User: A phenylalanine on one of the target's strands lies against both the sheet and the helix of a 71-residue minibinder. The target is a DUF6705 family protein from Edaphocola.

Target sequence: MNIKNIIKTIFIAVVANNIPMSLNAQLPKAGTYVQQSDLHKLEGTWQATRGNETLTIKLKLQSRKQFGKIYTDAIIGWHDFQINGVSVSSTFGDLNNDGKANMALVSFYPIDINSGSIMALSDPNRKLGNGKAEIKLLSNNTLSFKIKSGQNEQIRVVVEGKTTPEPTEESKVIKSGDWILHKIS

Starting binder: MKIRIEILIKEPTSNGKKIEVKVILTFDKDTGDSSLEVTPKTDDDDDDDDIEPIVKEAMQLAFSIFILDFN

Structure prediction before any mutation:
């Protein structure tokens, strides 16, 4: 089922009920594996330099990633942001630890890597808010990576039994801006 | 442990209308149960083509945050 059919099903239900209500979108049945056949094209190390800034990201495919009782393919990643050749923000110390990736692209609906998809970015120290980037494969070796400021969105994460801390400072994992990255390995 | 991820996106459309999309992902790590709730809201009379990319973004953010922070 493609994403348009899922969204149309949700929209039709809202209109038919004549009630401004939320809809429960159906996740796949337990045991389902949603394959994302094109995600492997994002694997690799991607880099750009502009002025005195260098951004490098490493992306890794995780096949059949488990989300409770259901599975899909995902991309996880790490970053290294350098100014004048010095890392000022980096998770490359954890490259071989999938549990310490700070970038992810995952969905249980089809992911279109050529028209743009949203990747979550996080700060591993978690005093800071989550970021996002639009990722788009432009060619086999060229990747659009647009780090967004989150002015038009609110993200709230509630964990049962924990008090949600007040943010003390907004975090920038990677400076916002638009990058055209080139595959280097 | 029960986790609730709420994503609220507000955007103007190409016609100056307002779109508001709320996505709530709920997950129980003890049972593996999850739910996804989507609340699209536009000004009246609208095409759903302006809503689809915003719903897609909000859902992708919710799933991706869960994978990074809680998996």
């Amino acid at each position: 089922m493609n994403i348009k059919n899922i969204i149309k099903t949700i929209f039709i239900a809202v209109v038919a009920n004549n009630i401004p209500m939320s809809l429960n979108a159906q996740l796949p049945k337990a045991g389902t594996y949603v394959q994302q056949s094109d995600l492997h094209k994002l694997e690799g190390t991607w880099q750009a330099t502009r002025g005195n800034e260098t951004l490098t990201i490493k992306l890794k495919l995780q096949s059949r990633k488990q989300f409770g009782k259901i599975y899909t393919d995902a991309i996880i990643g790490w970053h290294d942001f350098q100014i004048n050749g010095v890392s000022v923000s980096s998770t490359f110390g954890d490259l071989n630890n999938d549990g310490k990736a700070n970038m992810a692209l995952v969905s249980f609906y089809p992911i279109d890597i050529n028209s743009g998809s949203i990747m979550a970015l996080s700060d591993p120290n978690r005093k800071l808010g989550n970021g996002k980037a639009e990722i788009k494969l432009l060619s086999n070796n060229t990747l659009s990576f647009k780090i967004k400021s989150g002015q038009n969105e609110q993200i709230r994460v509630v964990v049962e039994g924990k008090t949600t801390p007040e943010p003390t400072e907004e975090s920038k994992v990677i400076k916002s801006g638009d990058w055209i990255l080139h595959k280097i390995s | 442990m029960k986790i609730r991820i709420e994503i609220l996106i507000k955007e103007p459309t190409s016609n100056g209308k307002k779109i508001e999309v709320k996505v709530i992902l709920t997950f129980d790590k003890d049972t593996g149960d999850s739910s996804l709730e989507v609340t699209p809201k536009t000004d009246d009379d609208d095409d759903d083509d302006d809503i689809e990319p915003i719903v897609k973004e909000a859902m992708q953010l919710a799933f991706s945050i869960f994978i990074l922070d809680f998996n």

How do they fit together?

Model: That residue is the target's Phe67. Elsewhere, the binder's first strand pairs with the target's Asn152 to Glu160, and its third with Leu23 and Ala25. All structures and binding effects here are computed, not measured, and may be mistaken.

User: The binder's first-strand Arg4 and Ile5 meet the target's Val158 and Val157, its Asp33 forms a salt bridge with Lys69, and its helix residue Leu61 rests on Ile118, Ala120 and Lys132. Would R4N+I5V+D33L+L61I count as affinity-maturing?

Model: No, predicted affinity erodes sharply. The binder's Val5 and Leu33 only graze the target, the salt bridge goes, and Ile61 keeps just Ile118. These losses may add up, but none is isolated.

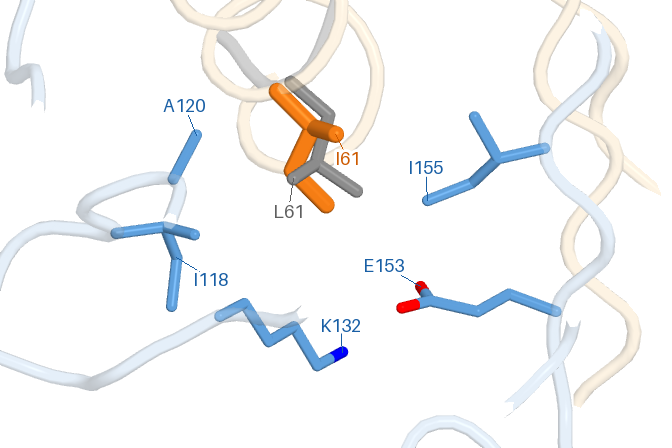
L61I beside the target's Ile118, Ala120 and Lys132, with the old side chain gray, the new one orange and target residues blue. These views use one predicted model apiece and draw its polar contacts as dashes; the discussion ignores those that don't recur across predictions.

User: The binder's Lys10 makes a backbone hydrogen bond with the target's Asn152. Does K10L tighten or loosen binding?

Model: Seemingly neither, in the prediction. Leucine keeps that bond, which needs no particular side chain.

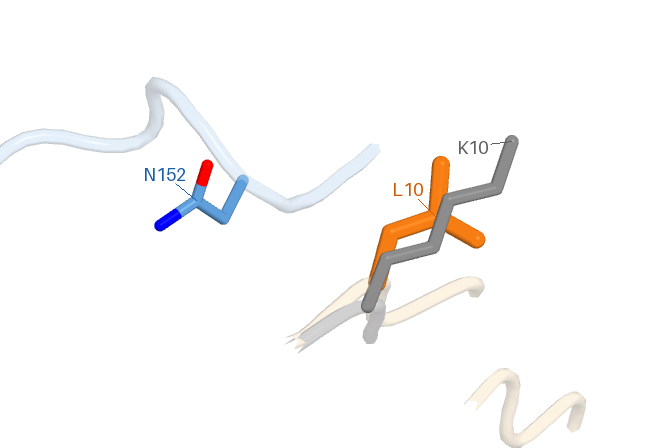
K10L with the target's Asn152.

User: The binder's Glu6 and Glu57 form salt bridges with the target's Arg156 and Lys132, while its Leu25 and Phe66 flank the target's Phe67. How would binding shift with E6D+L25E+E57D+F66M?

Model: It is predicted to weaken greatly. The binder's Asp6 keeps its bridge and Met66 still meets the ring, but Asp57 loses Lys132 and Glu25 scarcely reaches Phe67. A charge beside that nonpolar ring is one plausible cost.

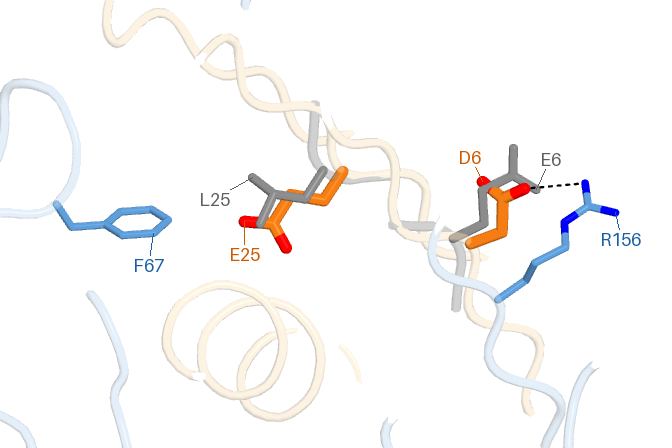
E6D and L25E with the target's Arg156 and Phe67.

User: The binder's Glu6 also lies against the target's Arg156 and bonds to its backbone. Does the E6V mutant bind more tightly than the working design, still the starting sequence?

Model: No, it is modelled as about equally tight. Only the backbone bond survives, suggesting that the salt bridge is dispensable.

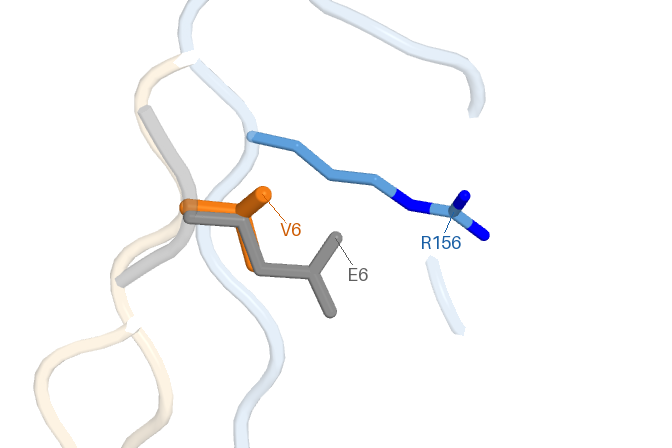
E6V with the target's Arg156.

User: The binder's Ile5 touches the target's Val157, its Glu11 hydrogen-bonds to Asn152, and its Asp48 has no steady partner. Its helix residue Phe63 nestles among Leu27, Phe67 and Val106 to Tyr109. Is binding lost with I5E+E11A+D48N+F63Y?

Model: Yes, predicted binding declines. The binder's Glu5 hardly meets Val157, Ala11 and Asn48 have no firm contact, and Tyr63 retains only Phe67 and Phe108. Polar groups may suit these greasy surfaces poorly.

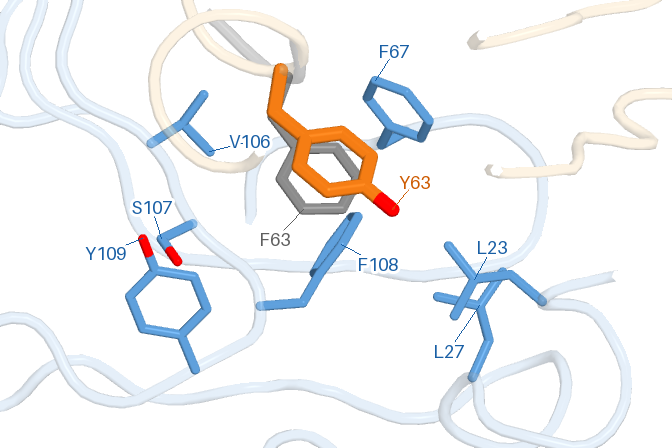
F63Y among the target's Leu27, Phe67 and Val106 to Tyr109.

User: The binder's Arg4 and Val38 make backbone bonds with the target's Val158 and Leu23, its Ile51 brushes Phe11, and its Asn71 brushes Lys65 and Gln66. Is R4P+V38A+I51T+N71L predicted to bind more strongly?

Model: No, it appears to bind more weakly. The binder's Ala38 keeps its bond, Thr51 leaves Phe11 and Leu71 meets Phe67. Its Pro4 loses Val158, and the first strand slips along the target by two residues, perhaps because proline has no backbone NH to donate.

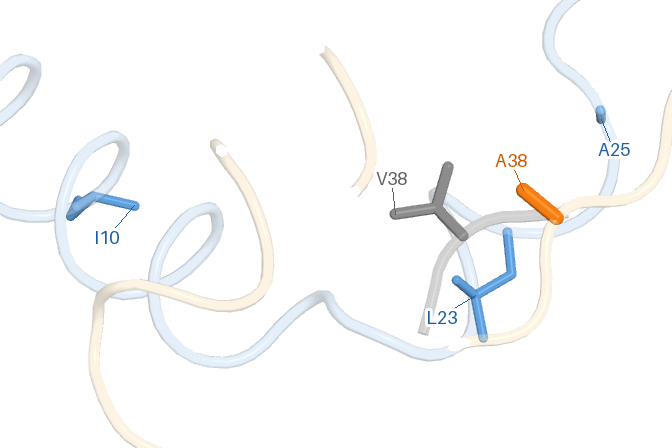
V38A near the target's Ile10, Leu23 and Ala25.

User: On the binder's third strand, Ser34 grazes the target's Leu27 and Phe67, and Val38 pairs with Leu23. Its Pro40 and Lys56 lack steady partners. Would S34K+V38M+P40L+K56Y mature affinity?

Model: No, computed affinity falls steeply. The binder's Lys34 reaches Leu27 and Ile70, Leu40 reaches Phe11 and Val14, and Tyr56 makes only glancing contact. Its Met38 touches Leu23 without the backbone bond, and its Asp33 loses Lys69. Added bulk may disturb the strand's alignment.

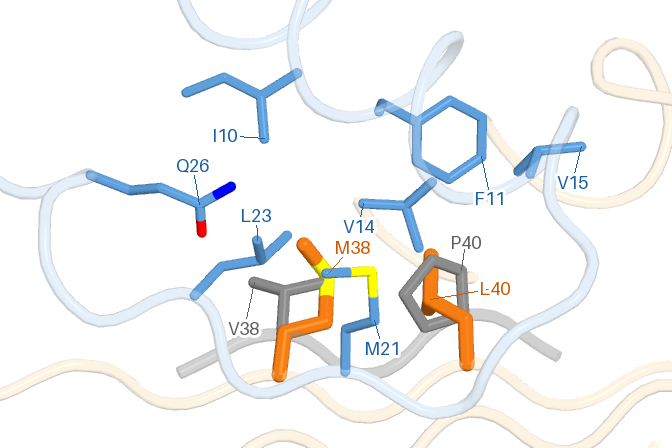
V38M and P40L near the target's Phe11, Val14 and Leu23.

User: Near the end of the binder's helix, Ile67 sits against the target's Lys65 and Val106. Is binding tightened or loosened by I67D?

Model: Tightened, by the look of the prediction, so this becomes the working design. Aspartate keeps both neighbors, adds the target's Phe67 and forms a salt bridge with Lys65. Answering that positive charge probably outweighs the loss of a hydrophobic side chain.

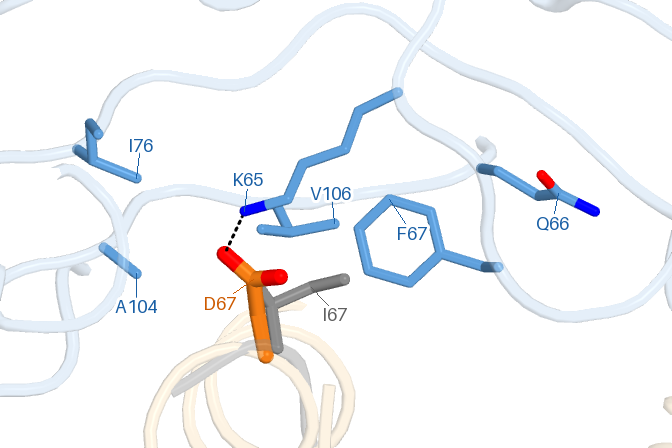
I67D with the target's Lys65, Phe67 and Val106.

User: Next door, the binder's Phe66 leans on the target's Phe67. What would F66A do to binding?

Model: It would likely weaken it a great deal, according to the model. Alanine still touches the ring, but a methyl group offers far less surface than an aromatic partner, which probably explains the drop.

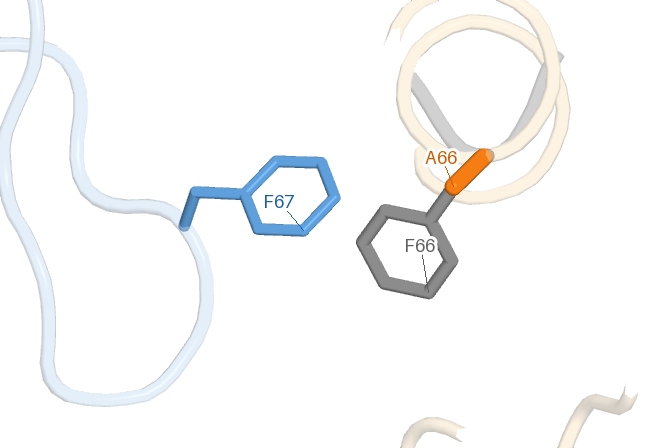
F66A with the target's Phe67.

User: The binder's Glu6 pairs with the target's Arg156, its Asp47 has no steady contact, its Glu52 skims the N-terminal helix, and its Asp67 bridges to Lys65. Does E6L+D47N+E52M+D67G bind more tightly than the working design?

Model: No, less tightly, as modelled. The binder's Leu6 keeps the backbone bond, Asn47 brushes Phe11, and Met52 gains Ile7 and Lys8. Its Gly67 gives up the salt bridge and may loosen the helix, making it a likely suspect.

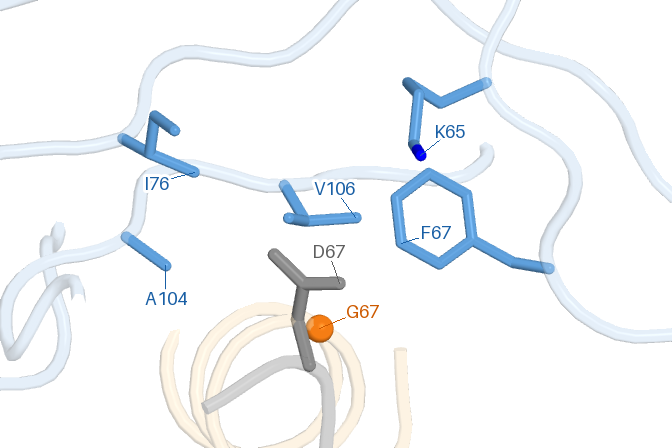
D67G near the target's Lys65, Phe67 and Val106.

User: The binder's Leu36 lies on the target's Ala25 and Leu27, its Leu61 on Ile118, Ala120 and Lys132, its Glu6 on Arg156, and its Asp67 on Lys65. Does E6Y+L36Y+L61F+D67S cost binding?

Model: Yes, predicted binding declines heavily. The binder's Tyr6 adds Val158, Tyr36 hydrogen-bonds to Tyr109, and Phe61 spreads to Gly131 and Ile155, while Ser67 loses Lys65. The rings may crowd the interface, but their effect cannot be separated from the missing bridge.

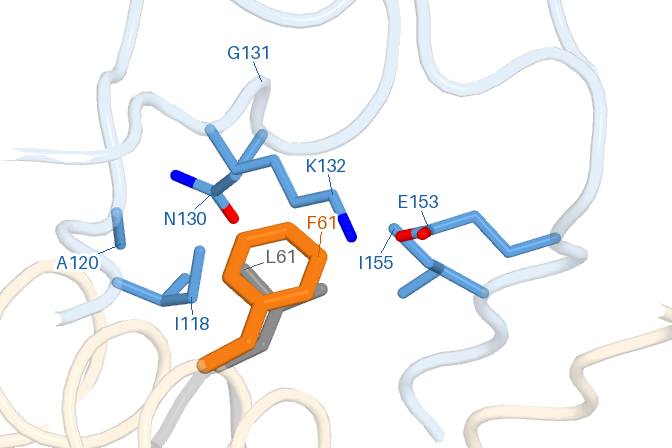
L61F among the target's Ile118, Ala120, Lys132 and Ile155.

User: The binder's Met1, Arg4 and Ile5 run along the target's Val157 to Glu160, and its Asp33 pairs with Lys69. Is M1R+R4I+I5D+D33W expected to bind more strongly?

Model: No, the prediction is far weaker. It yields no reliable bound arrangement, so contacts cannot explain the result.

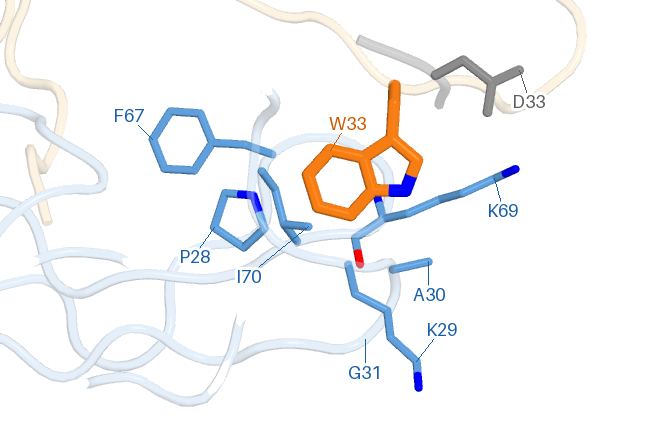
D33W, with the mutant laid onto the earlier design's pose, near the target's Phe67, Lys69 and Ile70.

User: The binder's Leu8 pairs with the target's Gln154, its Glu52 skims the N-terminal helix, its Phe66 meets Phe67, and its Leu68 covers Asn102 to Ala104, Ala120 and Leu121. Is L8N+E52D+F66Y+L68I an affinity-maturing change?

Model: No, predicted affinity stays flat. The binder's Asn8 keeps the backbone bond, Asp52 loses touch, Tyr66 stays on Phe67, and Ile68 trades Leu121 for Ser122. Keeping a ring at 66 and a hydrophobe at 68 seems sufficient.

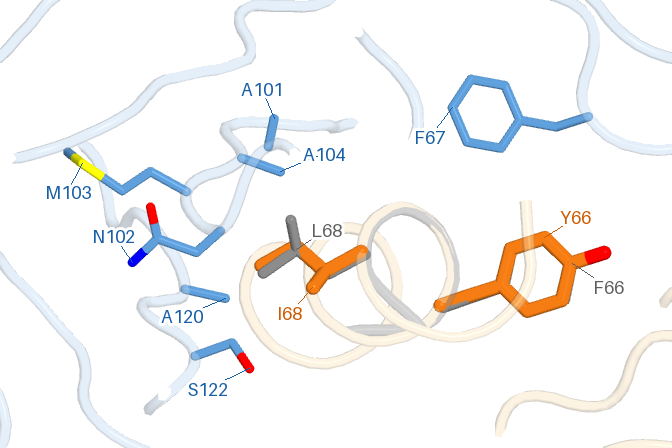
L68I and F66Y with the target's Phe67, Asn102 to Ala104 and Ala120.

User: The binder's Lys2 bonds to the target's Glu160, its Asp33 to Lys69, and its Ser35 grazes Leu27. Its helix residue Ser64 hydrogen-bonds to the backbone of Ala104 and Val106. With K2Q+D33E+S35Y+S64F, is binding tighter or looser?

Model: Much looser, by the look of the prediction, and the binder shifts position. Its Gln2 and Tyr35 keep the old contacts, but Glu33 loses the salt bridge. Its Phe64 forfeits the hydrogen bonds and extends toward Leu121 and Ser122, possibly too bulky for the serine's niche.

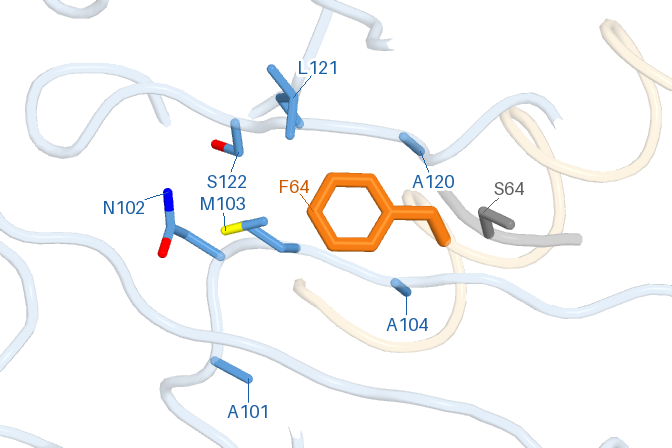
S64F near the target's Ala104, Ala120, Leu121 and Ser122.

User: The binder's Arg4 pairs with the target's Val158, and its loop residue Asp45 has no steady partner. In its helix, Gln60 touches Tyr109, Ser117 and Ile118, while Asp69 grazes Ser122 and Asn130. How would binding shift with R4Q+D45P+Q60D+D69R?

Model: It is predicted to strengthen, and this mutant becomes the working design. The binder's Gln4 keeps the backbone bond, Pro45 meets Val15, Asp60 hydrogen-bonds to Ser107, and Arg69 lies on Leu128. Other binder residues settle against the target's N-terminal helix. This broader fit may be the reason, though no single substitution can be credited.

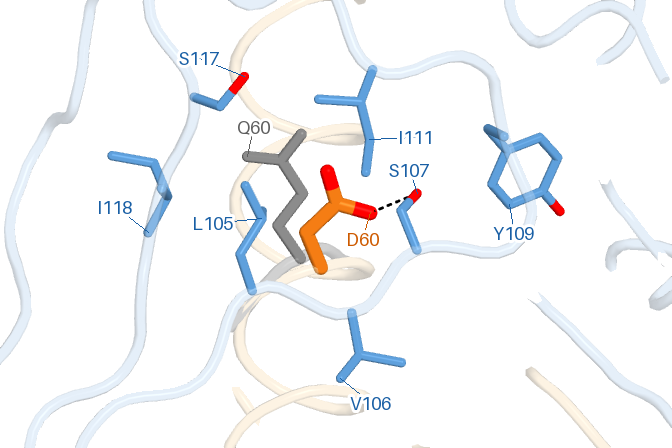
Q60D near the target's Ser107, Tyr109, Ser117 and Ile118.

User: Which design comes out best overall?

Model: The one carrying R4Q+D45P+Q60D+I67D+D69R, with a confidently modelled interface and far better predicted binding than the start.

Final binder: MKIQIEILIKEPTSNGKKIEVKVILTFDKDTGDSSLEVTPKTDDPDDDDDIEPIVKEAMDLAFSIFDLRFN

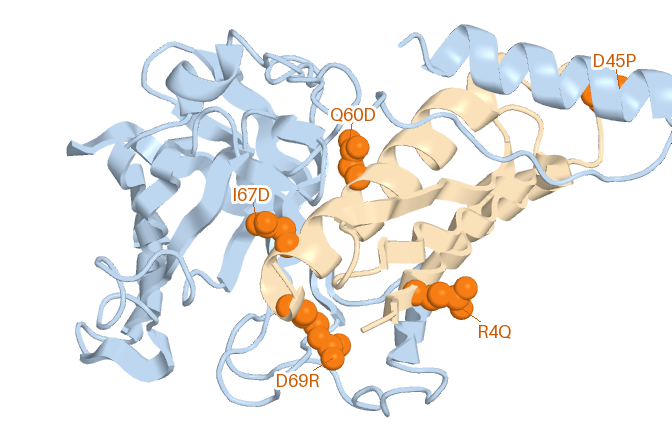
The whole final complex, with the target pale blue, the binder pale orange and side chains that differ from the start as orange spheres.

User: What does this target want from a binder?

Model: The predictions favor an aromatic residue at binder position 66 against the target's Phe67, and aspartate at 67 beside the target's Lys65. Single substitutions support both.

They also favor intact backbone pairing along the binder's first and third strands, though side chains at 6 and 10 can vary. On evidence from combined mutants, the binder does best keeping hydrophobic Ile5, Leu61 and Phe63, a small hydrogen-bonding Ser64, and Asp33 opposite the target's Lys69. Its Gln4, Pro45, Asp60 and Arg69 are favored as a set.

The predictions argue against shrinking binder position 66 to alanine and, less certainly, against proline at 4, acidic residues at 5 or 25, and extra bulk at 36, 38, 61 or 64.